# Fitting a nanobody to a helix, loop and strand of D-beta-hydroxybutyrate dehydrogenase

The nanobody covered a patch of D-beta-hydroxybutyrate dehydrogenase from Geobacillus stearothermophilus where a helix ran through a short loop into a strand, with the end of another helix alongside. This surface offered charged side chains of both signs and exposed backbone for hydrogen bonding.

Target sequence: MMEHRTALITGAARGIGYEVAKTLAEHGANVVLVDLRQEEVEQAARSLRELGYEAVGVKCDVTVEQEVKQAINEAVNRGALMLS

Starting nanobody: QVQLQESGGGLVQAGGSLRLSCAASGRTFSIYRMGWFRQAPGKEREFVATILWSDGDTYYTDSVKGRFTISRDNAKNTVYLQMNSLKPDDTAVYYCAAKERGFFGGRIHGGFKYWGQGTQVTVSS

Predicted starting complex, target first:
């Protein structure tokens, strides 16, 4: 079995969430950045990728179950998560 | 479970161009990233470029930015490296590599599991 070290961080487009995502990436995690603001979260993920870290950004309202499922599916489609 | 075969290497004059290809076969639906690495004699293998298989997002080592372009053709399961403005320092064996979904580590250039046999690129002055 393969171990995965992937962190999903909410509110990650900027501020404390972004800094948490960056710190986890610096310690070897693959990071999935989640935020309501699609363009901002995509830019945040791109900034981490420009630093050489595996990062993807996904728009999601985490209070809505359907959006959480869709965000997980998008992360799987990008290869950031593995479903068994 | 993924096999990689490079082609397109050769001898070229400084300032010239060369295009490498790498065809993937086997369990290609599981590919997360494809990439190119190179190894000059007496030196460690170094990362060159990678492309995210799903959307084509690219990442390059600094020394090749603006000169090399990685691209993909998903229908052919093939990745390309267009090398322009070649320099003698680019002389190396170039390796195609792939990493699958479920990768380890948080670095874009890490965790590549599958490797081709390499293709020689020689840039003469």
């Amino acid at each position: 079995m393969m171990e995965h070290r992937t962190a999903l961080i909410t509110g990650a487009a900027r501020g404390i969430g972004y800094e948490v995502a960056k710190t986890l990436a610096e310690h070897g995690a693959n990071v999935v950045l989640v935020d309501l603001r699609q363009e901002e979260v995509e830019q945040a993920a791109r900034s981490l990728r420009e630093l050489g870290y595996e990062a993807v950004g996904v728009k999601c309202d985490v209070t809505v179950e359907q959006e959480v499922k869709q965000a997980i599916n998008e992360a799987v489609n990008r290869g950031a998560l593995m479903l068994s | 479970q993924v096999q990689l075969q490079e082609s397109g290497g050769g001898l070229v004059q400084a300032g010239g161009s060369l295009r490498l290809s790498c065809a993937a076969s086997g369990r290609t639906f599981s590919i997360y990233r494809m990439g190119w690495f190179r190894q000059a004699p007496g030196k460690e293998r170094e990362f060159v470029a990678t492309i995210l298989w799903s959307d084509g997002d690219t990442y390059y080592t600094d020394s090749v930015k603006g000169r090399f372009t990685i691209s993909r053709d998903n229908a052919k399961n093939t990745v390309y490296l267009q090398m322009n403005s070649l320099k003698p320092d680019d002389t190396a064996v170039y390796y195609c590599a792939a990493k699958e979904r479920g990768f380890f580590g948080g670095r874009i250039h890490g965790g590549f599991k599958y490797w081709g046999q390499g293709t020689q690129v020689t840039v003469s002055s």

All structures and binding outcomes here were computational estimates, and none was measured. Residues are numbered sequentially along each chain, not by an antibody scheme.

At the start, target Glu54 lay at the centre of the interface. It formed salt bridges with binder Arg33 and Lys99, a hydrogen bond with binder Tyr32, and a backbone pairing with binder Gly106. The binder's Arg107 and Ile108 covered the adjoining loop, while its Asp57 paired with target Arg49. Each trial edited the parent sequence, meaning the best nanobody so far.

## Trial 1: Lys113→Asn

Lys113, in CDR3, had no lasting contact with the target. Its replacement was predicted to be tolerated, with no clear gain, and the parent sequence was kept. Asparagine found no partner either, which probably explained the indifference.

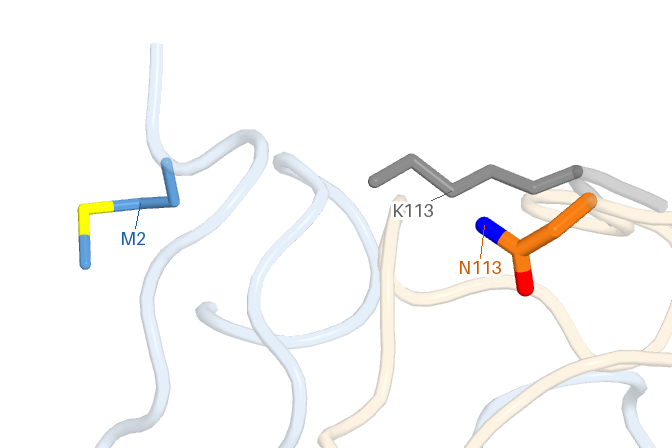
Lys113→Asn near target Met2, with the old side chain in gray, the new one in orange and the target in blue. These views use one predicted model apiece and draw its polar contacts as dashes; the discussion ignores those that don't recur across predictions.

## Trial 2: Tyr32→Ile, Arg33→Lys, Gly106→His

All three original residues engaged target Glu54, and Tyr32 in CDR1 also rested against target Arg78 and Gly79. Computed binding went down sharply. The variant could not be placed reliably. Losing the tyrosine's hydrogen bond may have mattered, but the edits could not be separated.

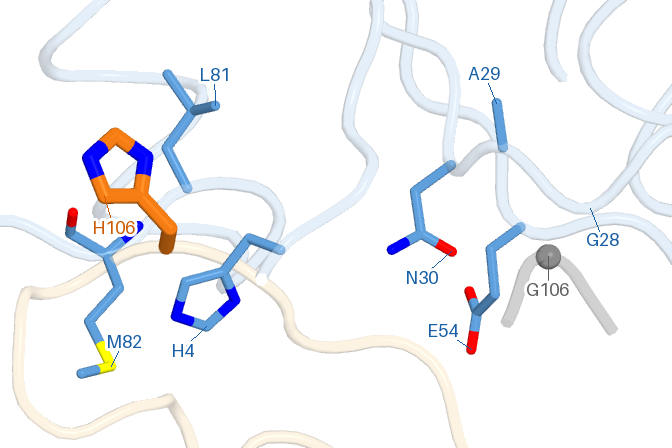
Gly106→His overlaid on the parent's pose, near target Gly28, Ala29, Asn30 and Glu54.

## Trial 3: Tyr32→Arg, Arg33→His, Arg101→Leu

The same CDR1 partners of target Glu54 changed together with CDR3 Arg101, which hydrogen-bonded to the backbone of target Val76. By the model, this variant was far less likely to bind. No dependable pose emerged. Histidine is mostly neutral, so it was plausibly a poor substitute in a salt bridge.

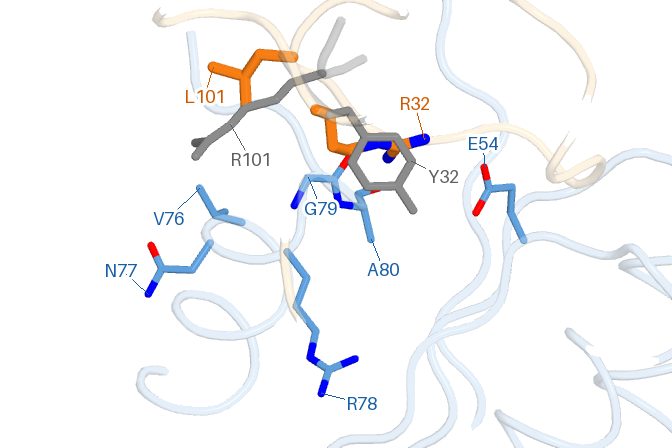
Arg101→Leu and Tyr32→Arg overlaid on the parent's pose, with target Glu54 and Val76 through Ala80.

## Trial 4: Asp55→Phe, Gly106→Arg, Ile108→Tyr

Asp55 in CDR2 only grazed target Arg78, whereas Gly106 and Ile108 paired their backbones with target Glu54 and Gly52, respectively. The combination was expected to hurt badly. It gave no trustworthy complex, perhaps because three larger side chains prevented a close approach.

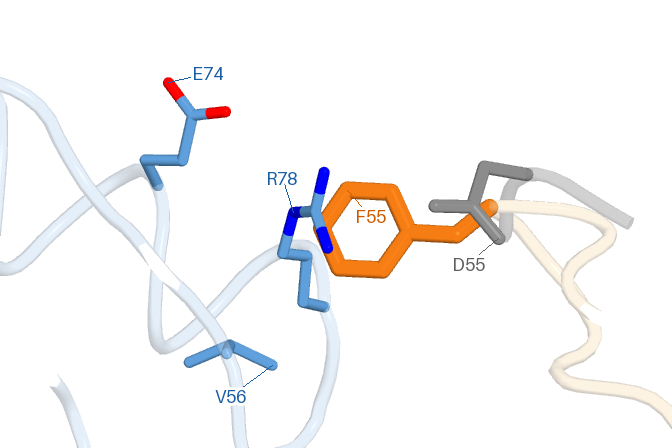
Asp55→Phe superposed on the parent's pose, near target Val56, Glu74 and Arg78.

## Trial 5: Tyr59→Asp, Ile108→Gln

Tyr59 in CDR2 lay against target Glu50 and Gly52, and Ile108 nestled among target Arg49, Gly52, Tyr53 and Glu54. These edits were predicted to be severely damaging. The pose became uncertain. An acid near target Glu50, or a polar amide in place of a well-packed hydrocarbon, could have been responsible.

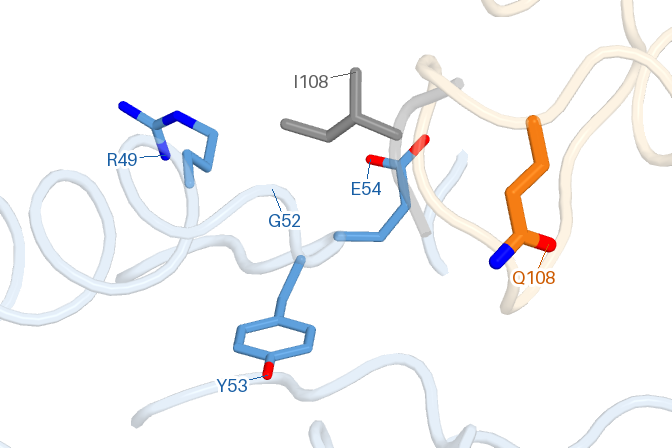
Ile108→Gln superposed on the parent's pose, among target Arg49, Gly52, Tyr53 and Glu54.

## Trial 6: Arg107→Ile, Ile108→Val

Both of these CDR3 neighbours originally covered target Gly52 and Tyr53. Changing them sent computed binding steeply down. New contacts could not be assigned with confidence, but the shorter side chains may have left too little surface against the target loop.

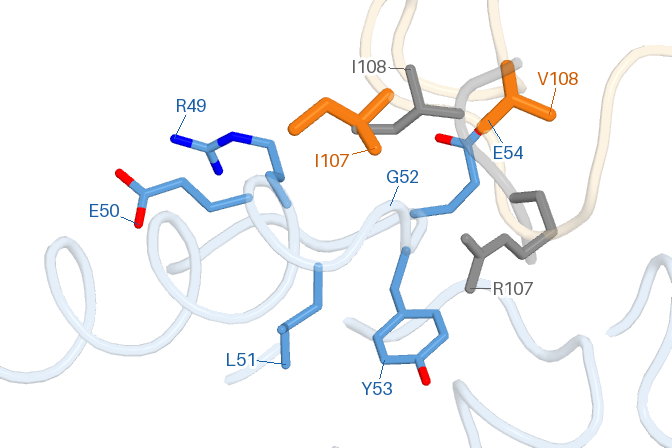
Arg107→Ile and Ile108→Val beside target Arg49 through Glu54.

## Trial 7: Arg33→Glu, Asp57→Asn, Phe104→Asn

Arg33 and Asp57 formed salt bridges with target Glu54 and Arg49, respectively, while Phe104 in CDR3 had no regular partner. The model made this variant much less likely to bind and found no convincing placement. Reversing one paired charge and neutralizing another was the likely cause.

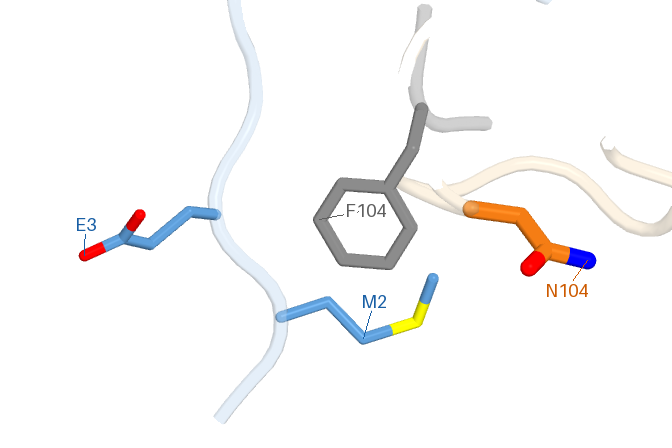
Phe104→Asn overlaid on the parent's pose, near target Met2 and Glu3.

## Trial 8: Phe104→Ile, Gly106→Asn

The parent was still the starting sequence, in which Phe104 lacked a stable contact and Gly106 held target Glu54 through its backbone. The pair of edits was predicted to be advantageous and was carried forward.

Asn106 kept that backbone pairing, added hydrogen bonds to the backbones of target Ala25 and Ala29, and lay against target Gly28 and Ala29. Ile104 met target Asn30. Elsewhere, binder Asp57 gained packing against target Arg49, while binder Arg33 lost its packing against target Glu54. A short amide suits exposed peptide groups, making Asn106 an attractive explanation, though it was never tested alone.

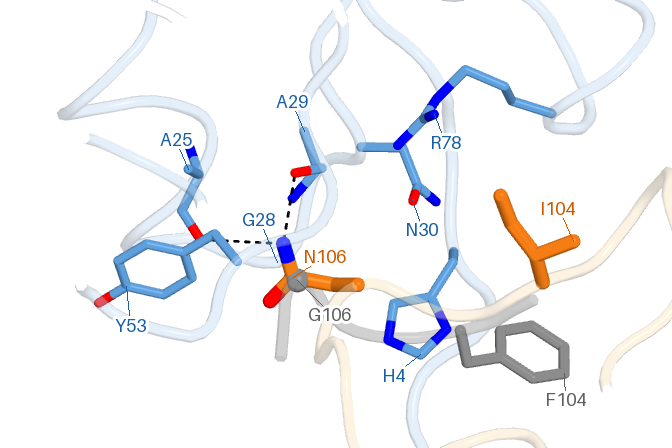
Gly106→Asn and Phe104→Ile with target His4, Ala25, Gly28, Ala29 and Asn30.

## Trial 9: Leu52→Arg, Phe103→Thr, Lys113→Arg

Neither Leu52 in CDR2 nor Lys113 consistently reached the target, and Phe103 in CDR3 just brushed target Gly79 and Ala80. Computed binding fell a long way. No reliable pose remained, and the sparse original contacts did not explain the loss.

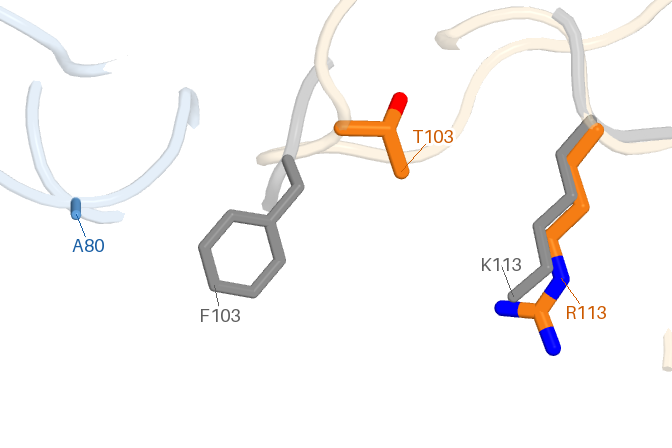
Phe103→Thr and Lys113→Arg superposed on the parent's pose, with target Ala80.

## Trial 10: Tyr32→Glu, Asp57→Arg, Arg101→Gly

In the parent sequence, Tyr32 leaned on target Glu54 and Arg78, Asp57 paired with target Arg49, and Arg101 skimmed target Asn77. This set was predicted to be highly damaging. The complex was poorly defined, but repulsion was a reasonable suspect, since the edits would have put an acid near target Glu54 and a base near target Arg49.

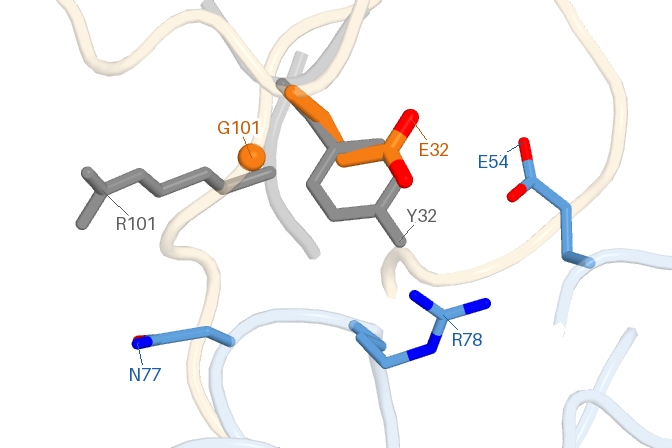
Tyr32→Glu and Arg101→Gly overlaid on the parent's pose, near target Glu54, Asn77 and Arg78.

## Trial 11: Tyr32→Ala, Tyr59→Ile, Arg107→His

Tyr32 contacted target Glu54 and Arg78, and Tyr59 contacted target Glu50 and Gly52. Arg107 lay along target Gly52 and Tyr53, hydrogen-bonding to the glycine's backbone. The edits were expected to hurt and were dropped.

Ala32 had no lasting contact, and His107 only grazed target Gly52 and Glu54. Ile59 still packed, now against target Arg49 and Glu50, and the backbone of binder Thr58 gained a hydrogen bond to target Arg46. Those additions apparently did not offset the losses.

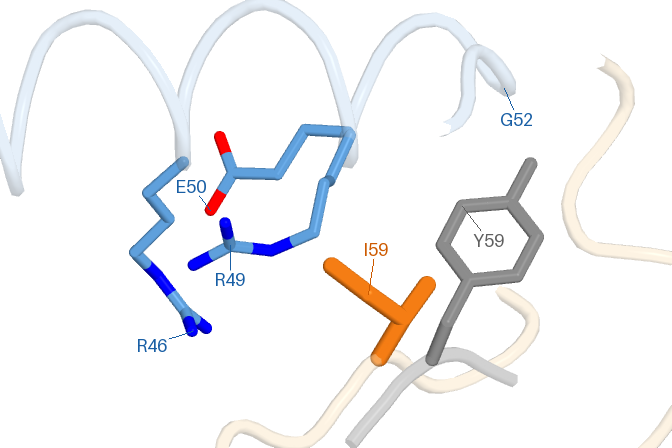
Tyr59→Ile beside target Arg46, Arg49, Glu50 and Gly52.

## Trial 12: Leu52→Arg, Ser54→Gly, Gly105→Ser

Leu52 and Ser54 in CDR2 had no persistent partners, and Gly105 in CDR3 lightly touched target His4, Asn30 and Glu54. Computed binding went up, and this variant became the parent sequence.

Arg52 formed a salt bridge with target Glu54 and a hydrogen bond to the backbone of target Ala55, while binder Gly54 and Ser105 made little or no contact. The new bonds plausibly outweighed the arginine's proximity to the like charges of target Arg49 and Arg78. The same edit had appeared in trial 9, so that loss could not simply be blamed on it.

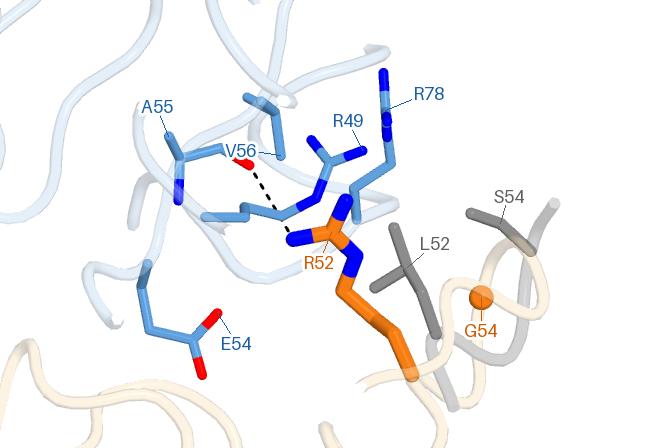
Leu52→Arg and Ser54→Gly with target Arg49, Glu54, Ala55, Val56 and Arg78.

## Trial 13: Asp57→Trp

Asp57 both rested against target Arg49 and formed a salt bridge with it. This single edit left the nanobody far less likely to bind, by the model.

Tryptophan kept the packing but could not pair with the charge. Salt bridges from binder Arg52 to target Glu54 and from binder Asp55 to target Arg78 also vanished. The aspartate may have steadied a wider network by offsetting the positive charge where binder Arg52 approached target Arg49.

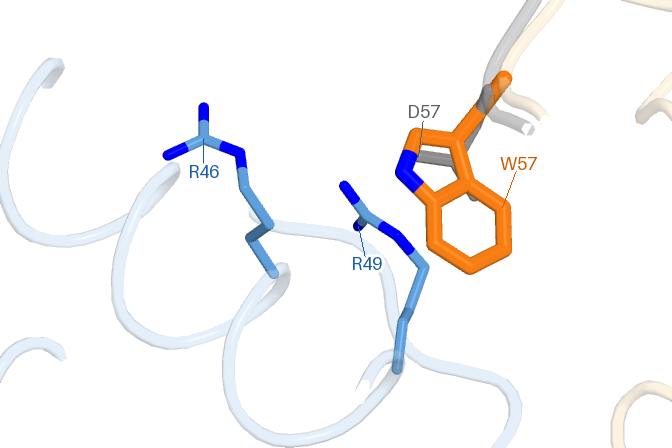
Asp57→Trp beside target Arg46 and Arg49.

## Trial 14: Phe103→Thr, Phe112→Tyr

Phe103 now lay against target Asn30 and Glu54, while Phe112, also in CDR3, had no stable contact. The edits were expected to help, and both were kept.

Thr103 settled against target Leu81, and Tyr112 found no partner. Binder Tyr32 gained a hydrogen bond to the backbone of target Gly79, as binder Arg101 lost one to target Val76. The smaller threonine may have let the loops seat better. With two edits from trial 9 now accepted, Lys113→Arg became a suspect there, although the sequence backgrounds differed.

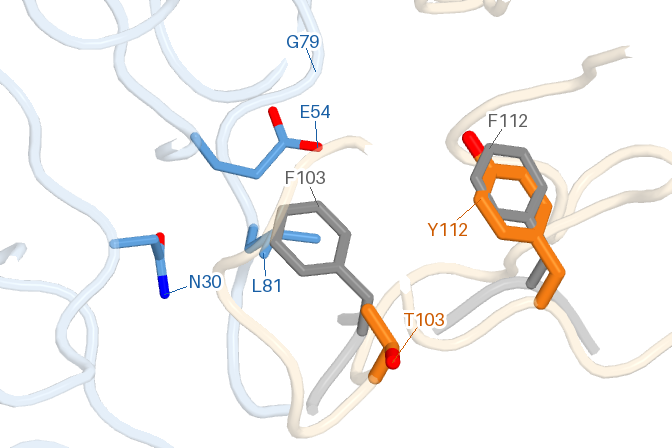
Phe103→Thr and Phe112→Tyr with target Asn30, Glu54, Gly79 and Leu81.

## Trial 15: Glu100→Asp

This edit shortened a CDR3 acid that had no regular contact with the target. It was predicted to be advantageous and joined the parent sequence. Asp100 made no steady contact either, but binder Arg101 gained a hydrogen bond to the backbone of target Ala80, and binder Arg33 lost packing against target Glu54. The effect was presumably indirect, perhaps through loop shape.

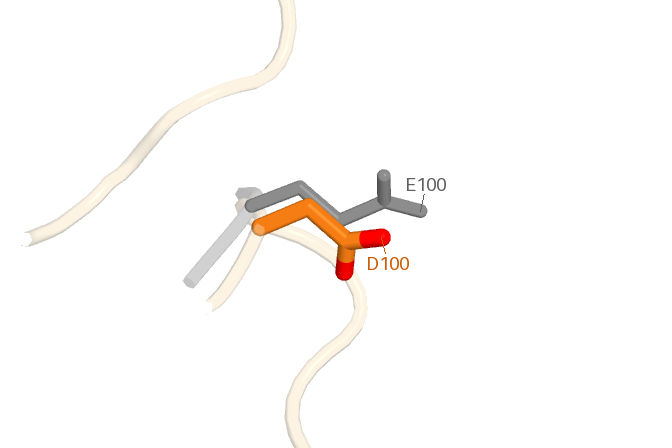
Glu100→Asp, with no target residue near enough to be drawn.

## Trial 16: Phe29→Asp, Ile104→Leu, His109→Ser

Ile104 rested on target His4, whereas Phe29 in CDR1 and His109 in CDR3 lacked lasting contacts. By the model, the variant was more likely to bind, and all three edits were carried forward. Leu104 stayed on target His4, the other two remained unengaged, and binder Arg101 lost its bond to target Ala80. The contacts did not account for the gain.

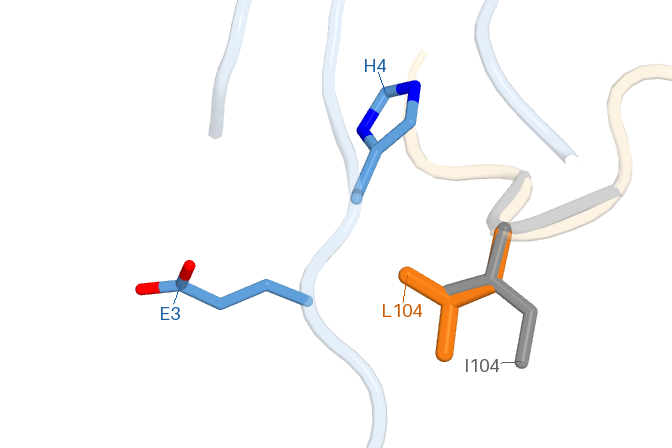
Ile104→Leu beside target Glu3 and His4.

## Trial 17: Thr103→Ser, Ser105→Pro

Thr103 sat against target Leu81, and Ser105 brushed target Asn30 and Leu81. Computed binding dropped heavily, so the parent sequence stood.

Ser103 left target Leu81, and Pro105 took over the contact with target His4 from binder Leu104, whose backbone now bonded to target Asn30. Binder Tyr32 also lost target Leu81, and binder Asp55 lost its backbone pairing with target Arg78. Proline's rigidity or the missing threonine methyl could have shifted CDR3.

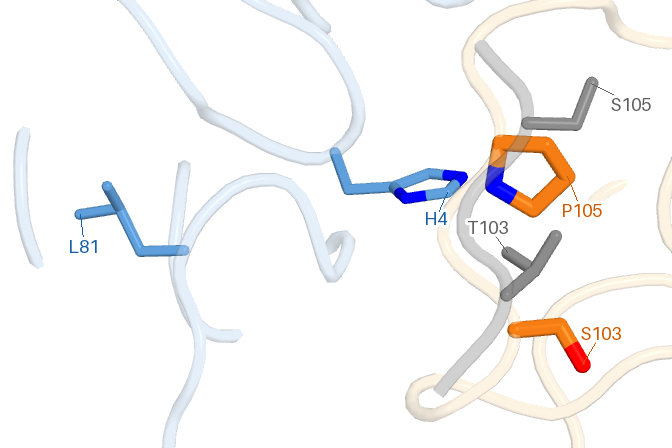
Ser105→Pro and Thr103→Ser with target His4 and Leu81.

## Trial 18: Arg107→Asn

Arg107 stretched over target Gly52 and Tyr53, hydrogen-bonding to that tyrosine and to the backbone of target Leu51. The edit was predicted to be very damaging and was not kept.

Asn107 scarcely reached target Gly52. Farther away, binder Tyr32 lost its hydrogen bond to target Gly79 and its packing against target Leu81. Asparagine was probably too short to span the loop, consistent with the losses when isoleucine and histidine were tried here alongside other edits.

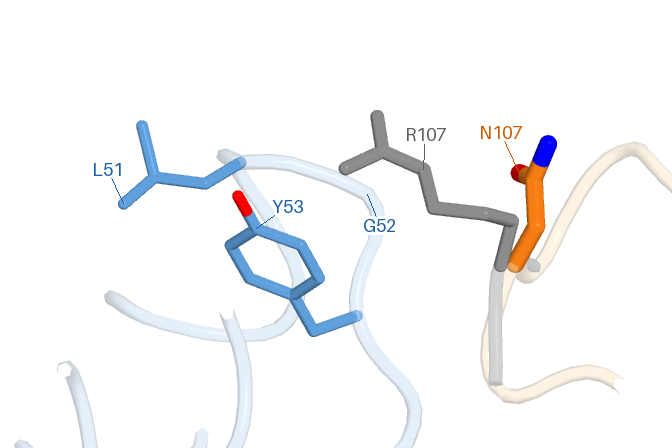
Arg107→Asn beside target Leu51, Gly52 and Tyr53.

## The accumulated edits

The best design came from trial 16 and was, by the model, far more likely to bind than the start, with a confidently predicted interface. It carried Phe29→Asp, Leu52→Arg, Ser54→Gly, Glu100→Asp, Phe103→Thr, Phe104→Leu, Gly105→Ser, Gly106→Asn, His109→Ser and Phe112→Tyr.

Final nanobody: QVQLQESGGGLVQAGGSLRLSCAASGRTDSIYRMGWFRQAPGKEREFVATIRWGDGDTYYTDSVKGRFTISRDNAKNTVYLQMNSLKPDDTAVYYCAAKDRGTLSNRISGGYKYWGQGTQVTVSS

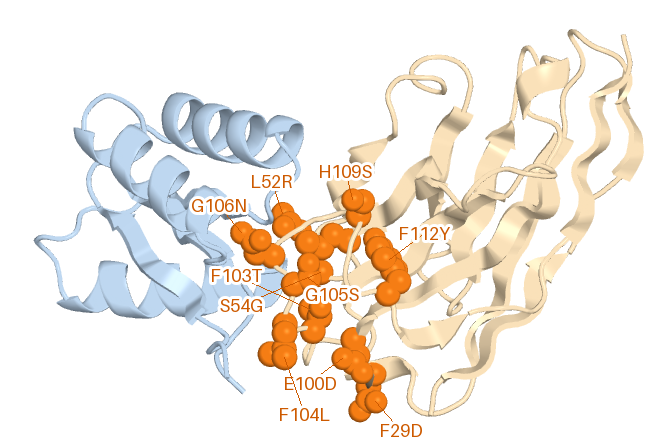
The final complex, with the target in pale blue, the binder in pale orange and side chains that differ from the start as orange spheres.

## What this target wanted from a binder

The predictions most clearly favored an acid at binder position 57, facing target Arg49, and a long, hydrogen-bonding arginine at 107 across the target loop. Single edits supported both. They also favored surrounding target Glu54 with the binder's Tyr32 and its basic Arg33, Arg52 and Lys99, although that evidence came from contacts and grouped edits.

On similar evidence, the preferred binder had a short amide at 106 for exposed target backbone, a hydrophobic isoleucine at 108 against the loop, and tyrosine at 59 on the helix end. At the margins, binder Thr103 and Leu104 covered target Leu81 and His4.

The predictions disfavored removing the charge at binder position 57 or shortening residue 107. Less conclusively, they argued against replacing binder Tyr32, Arg33 or Ile108, and against combining serine at 103 with proline at 105.